# Side-chain changes in a minibinder against a cyanobacterial ACP synthase

The binder covered a largely hydrophobic β-sheet surface on ACP synthase from Cyanobacteriota, bordered by exposed strand backbone and a lysine from a nearby helix. Nothing was measured in a laboratory: every structure and outcome came from computational prediction.

Target sequence: MRAPVWHKLSGANQQSNRQDGSIAAIGIDLVEISRVENFLRRYDRDTLTLIFASKELDASQLDPTPAKYLALCFASKEALGKALGTGLAEIHWFEISSRLNSLGRLSANLSGSARQKADELGWQHWEMSWLSWQNHLLVCAIAYQSTTSNDS

Starting design, a three-helix minibinder of 70 residues: MKKFKKLEKILDKIEKKFNKLKKESKGENSEDPLKILEKLIEEEIEKSDDPEIKAFLKAFIGQFKRILKR

Here is the predicted structure of the unmutated complex.
């Protein structure tokens, strides 16, 4: 039996720089790492770039566990798609591109139609966090909109 | 593992409830949205009999405490 482990942000008071608005939406996704492993075994790179940005695929090769890295990227696309309210039906999956830095911080960039949807919703920025548990990963996306001082 | 499916359903319910409340309560609710989310997660913790699911949901709340601290 295992308790969930946050791949956490070290340091106290890490959100002190985040006073720039209210939460507009959240998205939560739980992905099984083995599912992504199956994708990687089944499809070639040309096909995988329909889902993953080339930067995500390249960065995963530098990570000790490429399947886990790409599973984080996959869950990020699902989580942000939910927060956008569109799912992934009206955007290309690679328009949501994630990166995990050496400190374990997960971030995502939105481009193309995904970025346009975020702009239409008034998102100022978004934050990603993640938790691993056994063979699964949870990603939570939090989108922030401007405060009433600007958009009221 | 069937507990993952239970957790997945719980998470989906929390997400949908939060986004629905946020969309419907514009300008009418003075309560901080993060406190609403914590309340929704706490409700699911109280309903669950599974210690691992409880522990997971408690860890999930920890992510939002960073936002509430200033």
């Amino acid at each position: 039996m295992r308790a969930p482990v946050w791949h956490k942000l070290s340091g106290a008071n890490q959100q002190s720089n985040r006073q720039d608005g209210s939460i507009a939406a959240i998205g939560i996704d739980l992905v099984e790492i083995s599912r992504v492993e199956n994708f990687l075994r089944r499809y070639d790179r040309d096909t995988l770039t329909l889902i993953f940005a080339s930067k995500e695929l390249d960065a995963s090769q530098l990570d000790p566990t490429p399947a886990k890295y790409l599973a984080l990227c996959f869950a990020s696309k699902e989580a942000l798609g939910k927060a956008l309210g569109t799912g992934l039906a009206e955007i290309h999956w690679f328009e949501i591109s994630s990166r995990l830095n050496s400190l374990g911080r997960l971030s995502a960039n939105l481009s193309g139609s995904a970025r346009q949807k975020a702009d239409e919703l008034g998102w100022q920025h978004w934050e990603m966090s993640w938790l691993s548990w056994q063979n699964h990963l949870l990603v939570c996306a939090i989108a922030y909109q401007s405060t009433t001082s600007n958009d009221s | 593992m069937k507990k993952f499916k239970k957790l997945e359903k719980i998470l989906d319910k929390i997400e949908k409830k939060f986004n629905k409340l946020k969309k419907e309560s514009k300008g009418e609710n003075s309560e901080d949205p993060l406190k609403i989310l914590e309340k929704l997660i706490e409700e699911e913790i109280e309903k669950s009999d599974d210690p691992e699911i409880k522990a997971f949901l408690k860890a999930f709340i920890g992510q939002f405490k960073r936002i509430l601290k200033r």

Binder helix 1 ran along target residues I23 to L30, helix 2 met target I23 and I26, and helix 3 covered a patch including target L131, W133, L138, C140 and I142. Each mutant was made from, and compared with, the best design so far.

## The helix 1 face and the start of helix 3

The mutant E15T/N19K was predicted to bind more weakly than the starting design. Binder E15 had formed a salt bridge with target K82 and a hydrogen bond to the target backbone at I28, while binder N19 bonded to that backbone at I26. The mutant could not be placed reliably, possibly because both polar anchors were altered together.

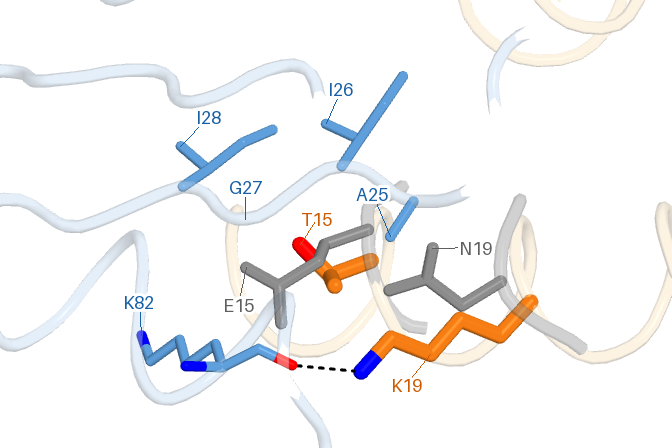
E15T/N19K, with old side chains in gray, new ones in orange, and target A25, I26, G27, I28 and K82 in blue. Each close-up shows one of several predicted models, with close polar atoms joined by dashes; the discussion ignores those that don't recur across predictions.

F18P/E52A was disfavored by the calculation. Binder F18 had rested against target I23 and I26, and binder E52, in helix 3, against target M1 and W133. No dependable binding mode emerged. Proline probably disturbed helix 1 besides removing an aromatic ring, although the alanine may also have contributed.

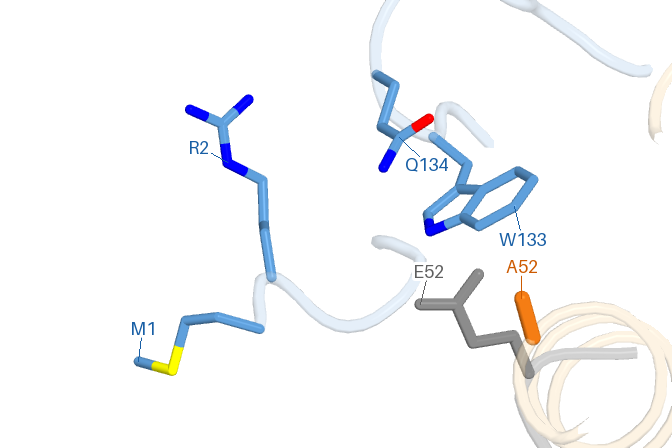
E52A beside target M1, R2, W133 and Q134.

With A55L/F56H, the modelled interface deteriorated. Binder A55 had only grazed target P4, whereas binder F56 had sat among target P4, L131, W133 and L138. The more polar histidine plausibly suited this hydrophobic cluster less well, but the mutant's placement was uncertain.

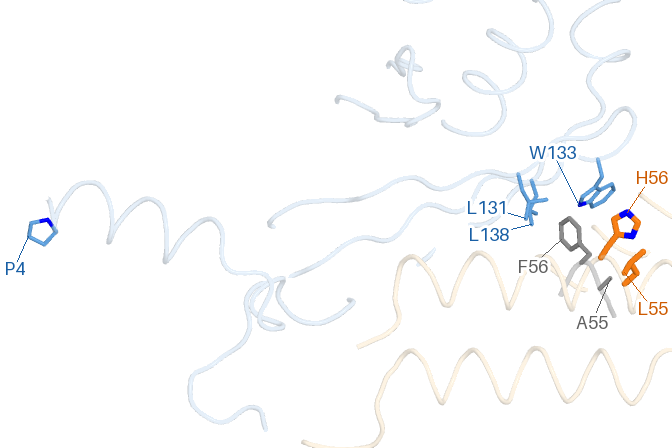
A55L/F56H with target P4, L131, W133 and L138.

L11K/E15K made the modelled interaction much weaker. Binder L11 had contacted target I28, L30 and L138, one helical turn from the salt bridge made by binder E15. The changes put charge into a nonpolar site and a like charge near target K82, either of which could explain why no convincing complex was found.

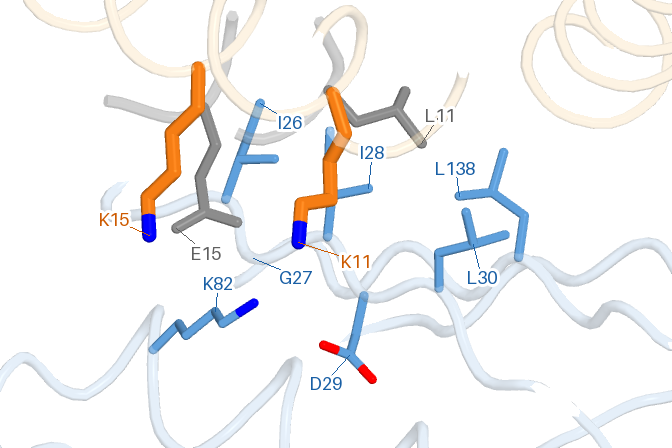
L11K/E15K near target I28, L30, K82 and L138.

Weaker binding was predicted for E15L/F56I. Leucine could supply neither the hydrogen bond nor the salt bridge of binder E15, and isoleucine offered less surface than binder F56 to target L131, W133 and L138. The new contacts could not be assigned, and the starting design was retained.

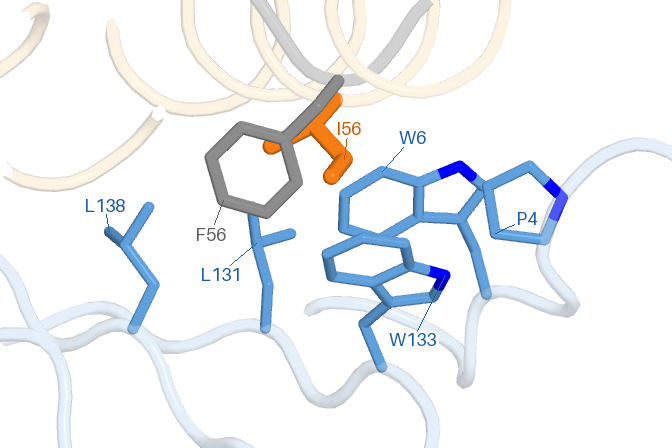
F56I among target P4, W6, L131, W133 and L138.

## Helix 2, the interface rim and the site around target K82

The modelled interface improved with L34M/A55L, which became the best design so far. Binder L34 had lain against target I23, yet M34 had no consistent partner, and binder L55 only brushed target P4, as alanine had. The contacts did not explain the gain.

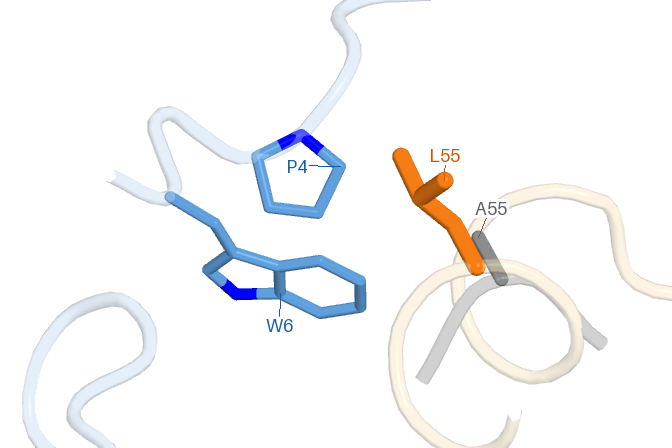
A55L next to target P4 and W6.

E15L/F64L was strongly disfavored by the calculation. It removed the binder carboxylate that engaged target I28 and K82, along with the helix 3 ring that covered target C140 and I142. Weakening two separate sites may have been what left the binder without a well-defined position.

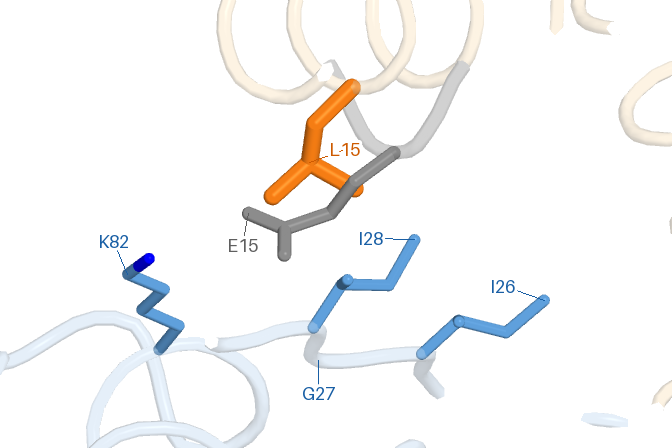
E15L facing target I26, G27, I28 and K82.

L37V/R70Y left predicted binding about the same and was not kept. The shorter valine reduced binder L37's contact with target I26 to a light touch. At the binder's C-terminus, R70 had skimmed target A12 and Q19, and tyrosine found no lasting partner, suggesting that these contacts contributed little.

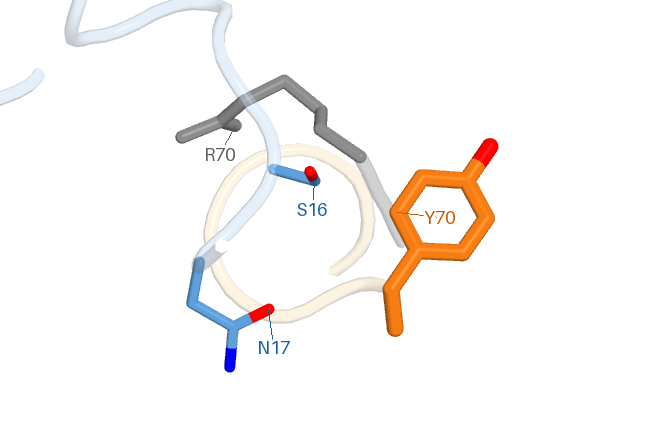
R70Y near target S16 and N17, with the old binder laid onto the new pose.

The modelled interaction was essentially unchanged by E15S/R66E, which was also set aside. Binder S15 lay against target I26 and I28 without glutamate's polar bonds, and binder position 66 lost a marginal contact with target L9. Amid other gains and losses, binder D12 took up a salt bridge with target K82, which may have compensated for the missing glutamate.

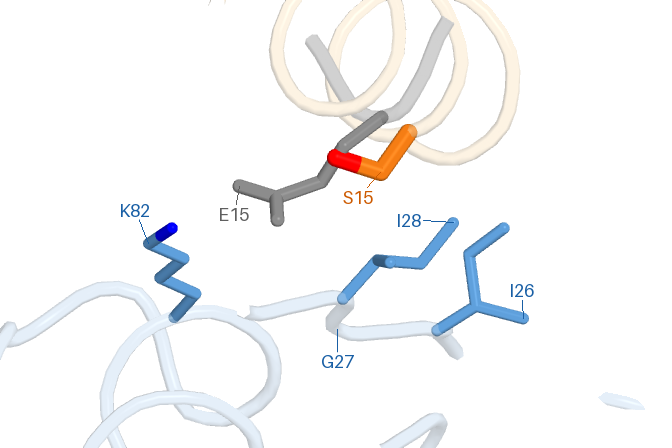
E15S with target I26, G27, I28 and K82.

K26G/L55A was predicted to bind more weakly. Binder loop position 26 made no persistent target contact before or after, and binder position 55 stayed at the fringe of target P4, so the contacts offered no explanation. A more flexible loop or the loss of leucine's bulk could have been responsible.

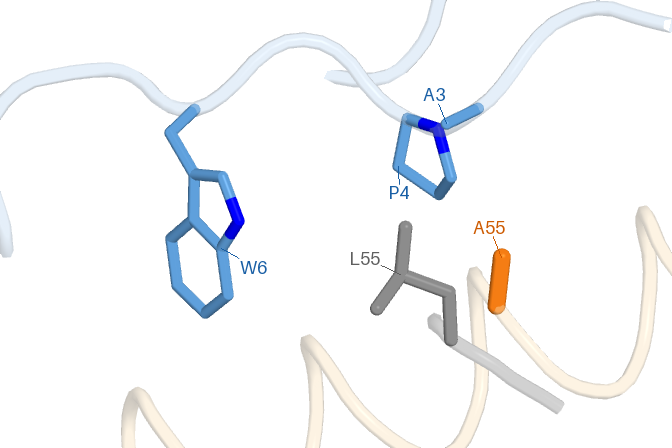
L55A beside target A3, P4 and W6.

## Helix 3 and the hydrophobic face of the sheet

The calculation favored F64L/I67L, and both changes were carried forward. Binder L64 touched target C140 and I142 more lightly than phenylalanine had, while binder position 67 kept target I142 and exchanged target S129 for L9. The leucines may have fitted this nonpolar surface better as a pair. Their acceptance also hinted that E15L had been the costlier change in E15L/F64L.

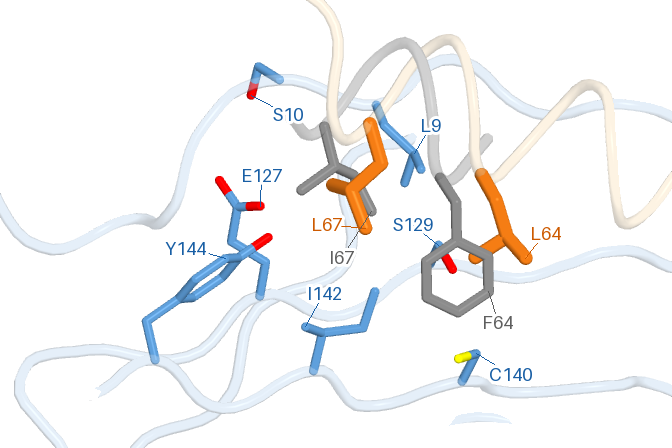
F64L/I67L with target L9, S129, C140 and I142.

With L11Q/L64D, the modelled interface deteriorated sharply. Binder L11 had been seated against target I28, L30 and L138, and binder L64 near target C140 and I142. The mutant had no trustworthy placement, consistent with the cost of burying an amide and a carboxylate among hydrophobic groups.

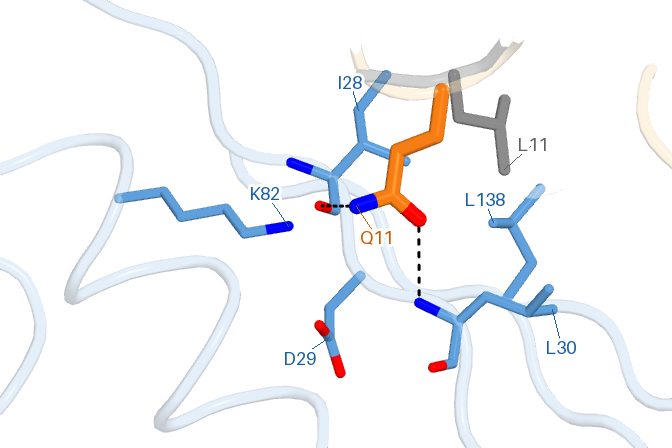
L11Q near target I28, L30, K82 and L138.

Much weaker binding was predicted for F60M/G62S. Binder F60 had spanned target I28, L138 and C140, but methionine retained only I28. Binder position 62 lost a faint contact with target W6. Although binder L64 now pressed on target C140, this apparently could not replace the broad aromatic ring; the serine's share remained unresolved.

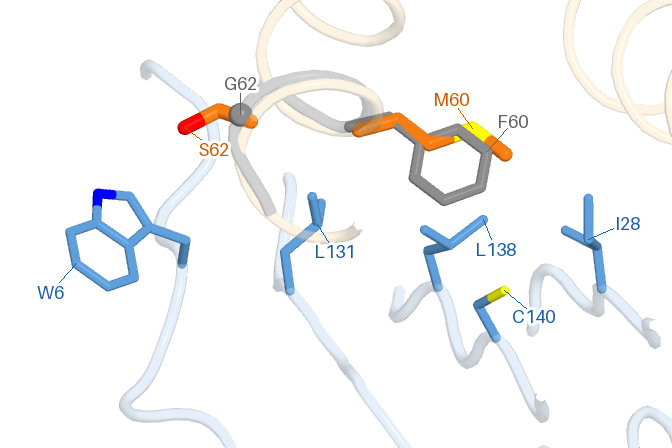
F60M/G62S among target W6, I28, L131, L138 and C140.

E52K/R70D was heavily disfavored by the calculation. Binder E52 had leaned on target M1 and W133, whereas lysine scarcely reached W133. Binder position 70 had no regular partner in either form. Both changes reversed a charge, so longer-range electrostatics may have added to the lost packing.

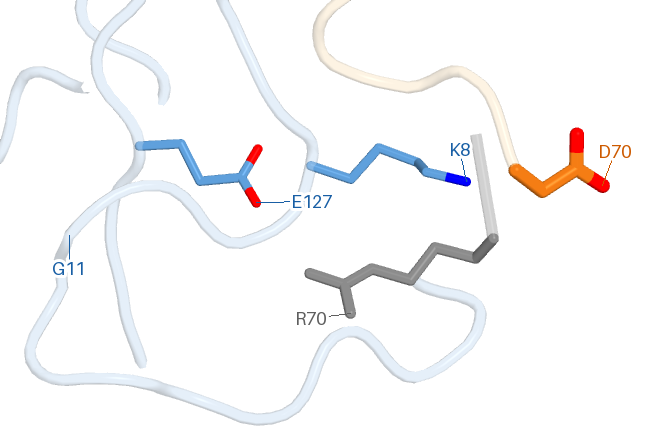
R70D with target K8, G11 and E127.

The modelled interaction became far weaker with E52V/L64M. Binder E52's contacts with target M1 and W133 and binder L64's light touch on target C140 and I142 gave way to an uncertain arrangement. β-branched valine is a poor helix former and may have unsettled helix 3, though methionine's effect could not be separated.

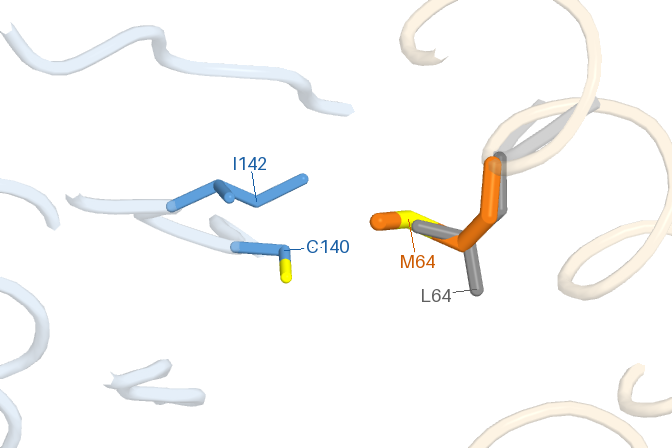
L64M beside target C140 and I142.

E52I/R66L was predicted to bind much more weakly. Binder I52 kept target W133 but lost target M1, and binder L66 met target W6 more loosely than arginine had, although binder A59 gained contact there. Every replacement of binder E52 had thus accompanied a loss, suggesting a preference for glutamate, but none was tested alone.

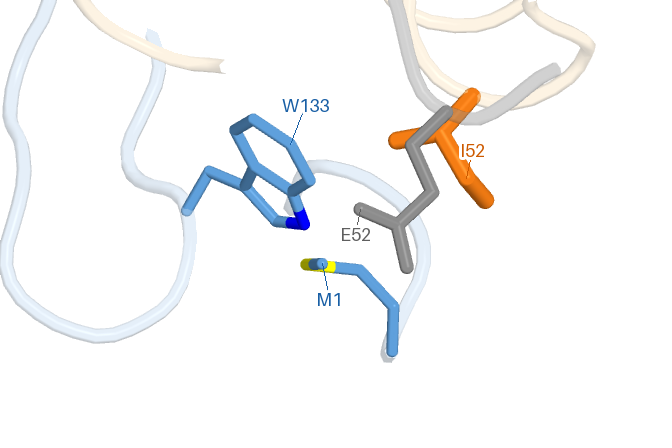
E52I next to target M1 and W133.

## The start of helix 2 and the strand around target I23

P33Q/I36L was predicted to bind far more tightly and was adopted. Binder P33 had simply rested on target I23; glutamine kept that contact and added a hydrogen bond to its backbone. Binder position 36 had no stable target contact with either side chain.

The binder also shifted. Its K22 bonded to the backbone of target A24, and its S30 formed a backbone-to-backbone hydrogen bond with target G21 and contacted target S22, while binder Q63 and R66 left target W6. Removing proline may have let helix 2 settle along the strand, although a contribution from I36L could not be excluded.

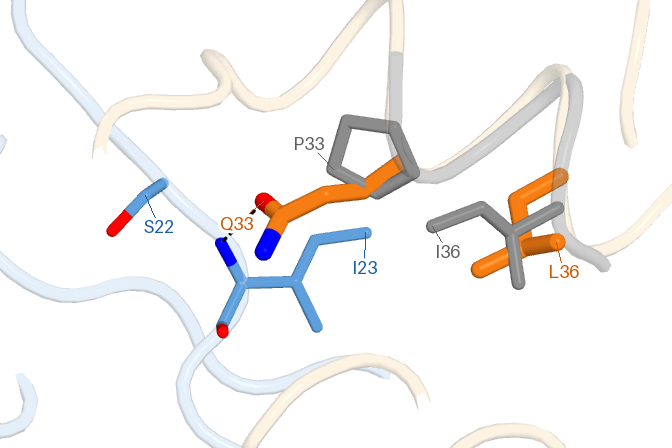
P33Q/I36L with target S22 and I23.

## The interface as a whole

The best design overall combined P33Q/L34M/I36L/A55L/F64L/I67L. Its interface was modelled with confidence, and it was predicted to bind far more tightly than the starting design.

Final sequence: MKKFKKLEKILDKIEKKFNKLKKESKGENSEDQMKLLEKLIEEEIEKSDDPEIKLFLKAFIGQLKRLLKR

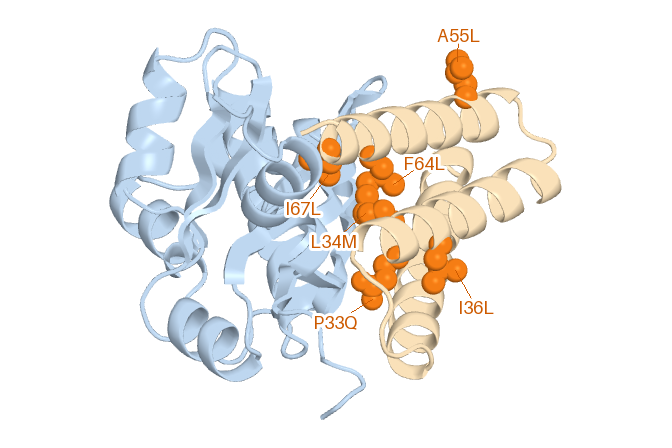
The final complex, with the target in pale blue, the binder in pale orange and side chains that differ from the start as orange spheres.

The predictions favored a hydrophobic center, with leucine at binder position 11 and phenylalanines at 56 and 60 covering target I28, L30, L131, W133, L138 and C140, and binder F18 against target I23 and I26. Leucines at binder positions 64 and 67 were favored together, as were binder M34 and L55. Because all changes came in pairs, individual preferences remained inferences.

Beside this center, the calculation favored polar binder groups that could hydrogen-bond to the target backbone between G21 and I28: the side chains of binder E15, N19, K22 and Q33, and the backbone of binder S30. It also favored an acidic partner for target K82, supplied by binder E15 or D12. Glutamate appeared preferable at binder position 52, although it was not among the final design's main contacts.

The changes to avoid, on these predictions, were polar or charged side chains at binder positions 11, 56 and 64, loss of the ring at 60, proline within helix 1, and threonine, leucine or lysine at 15.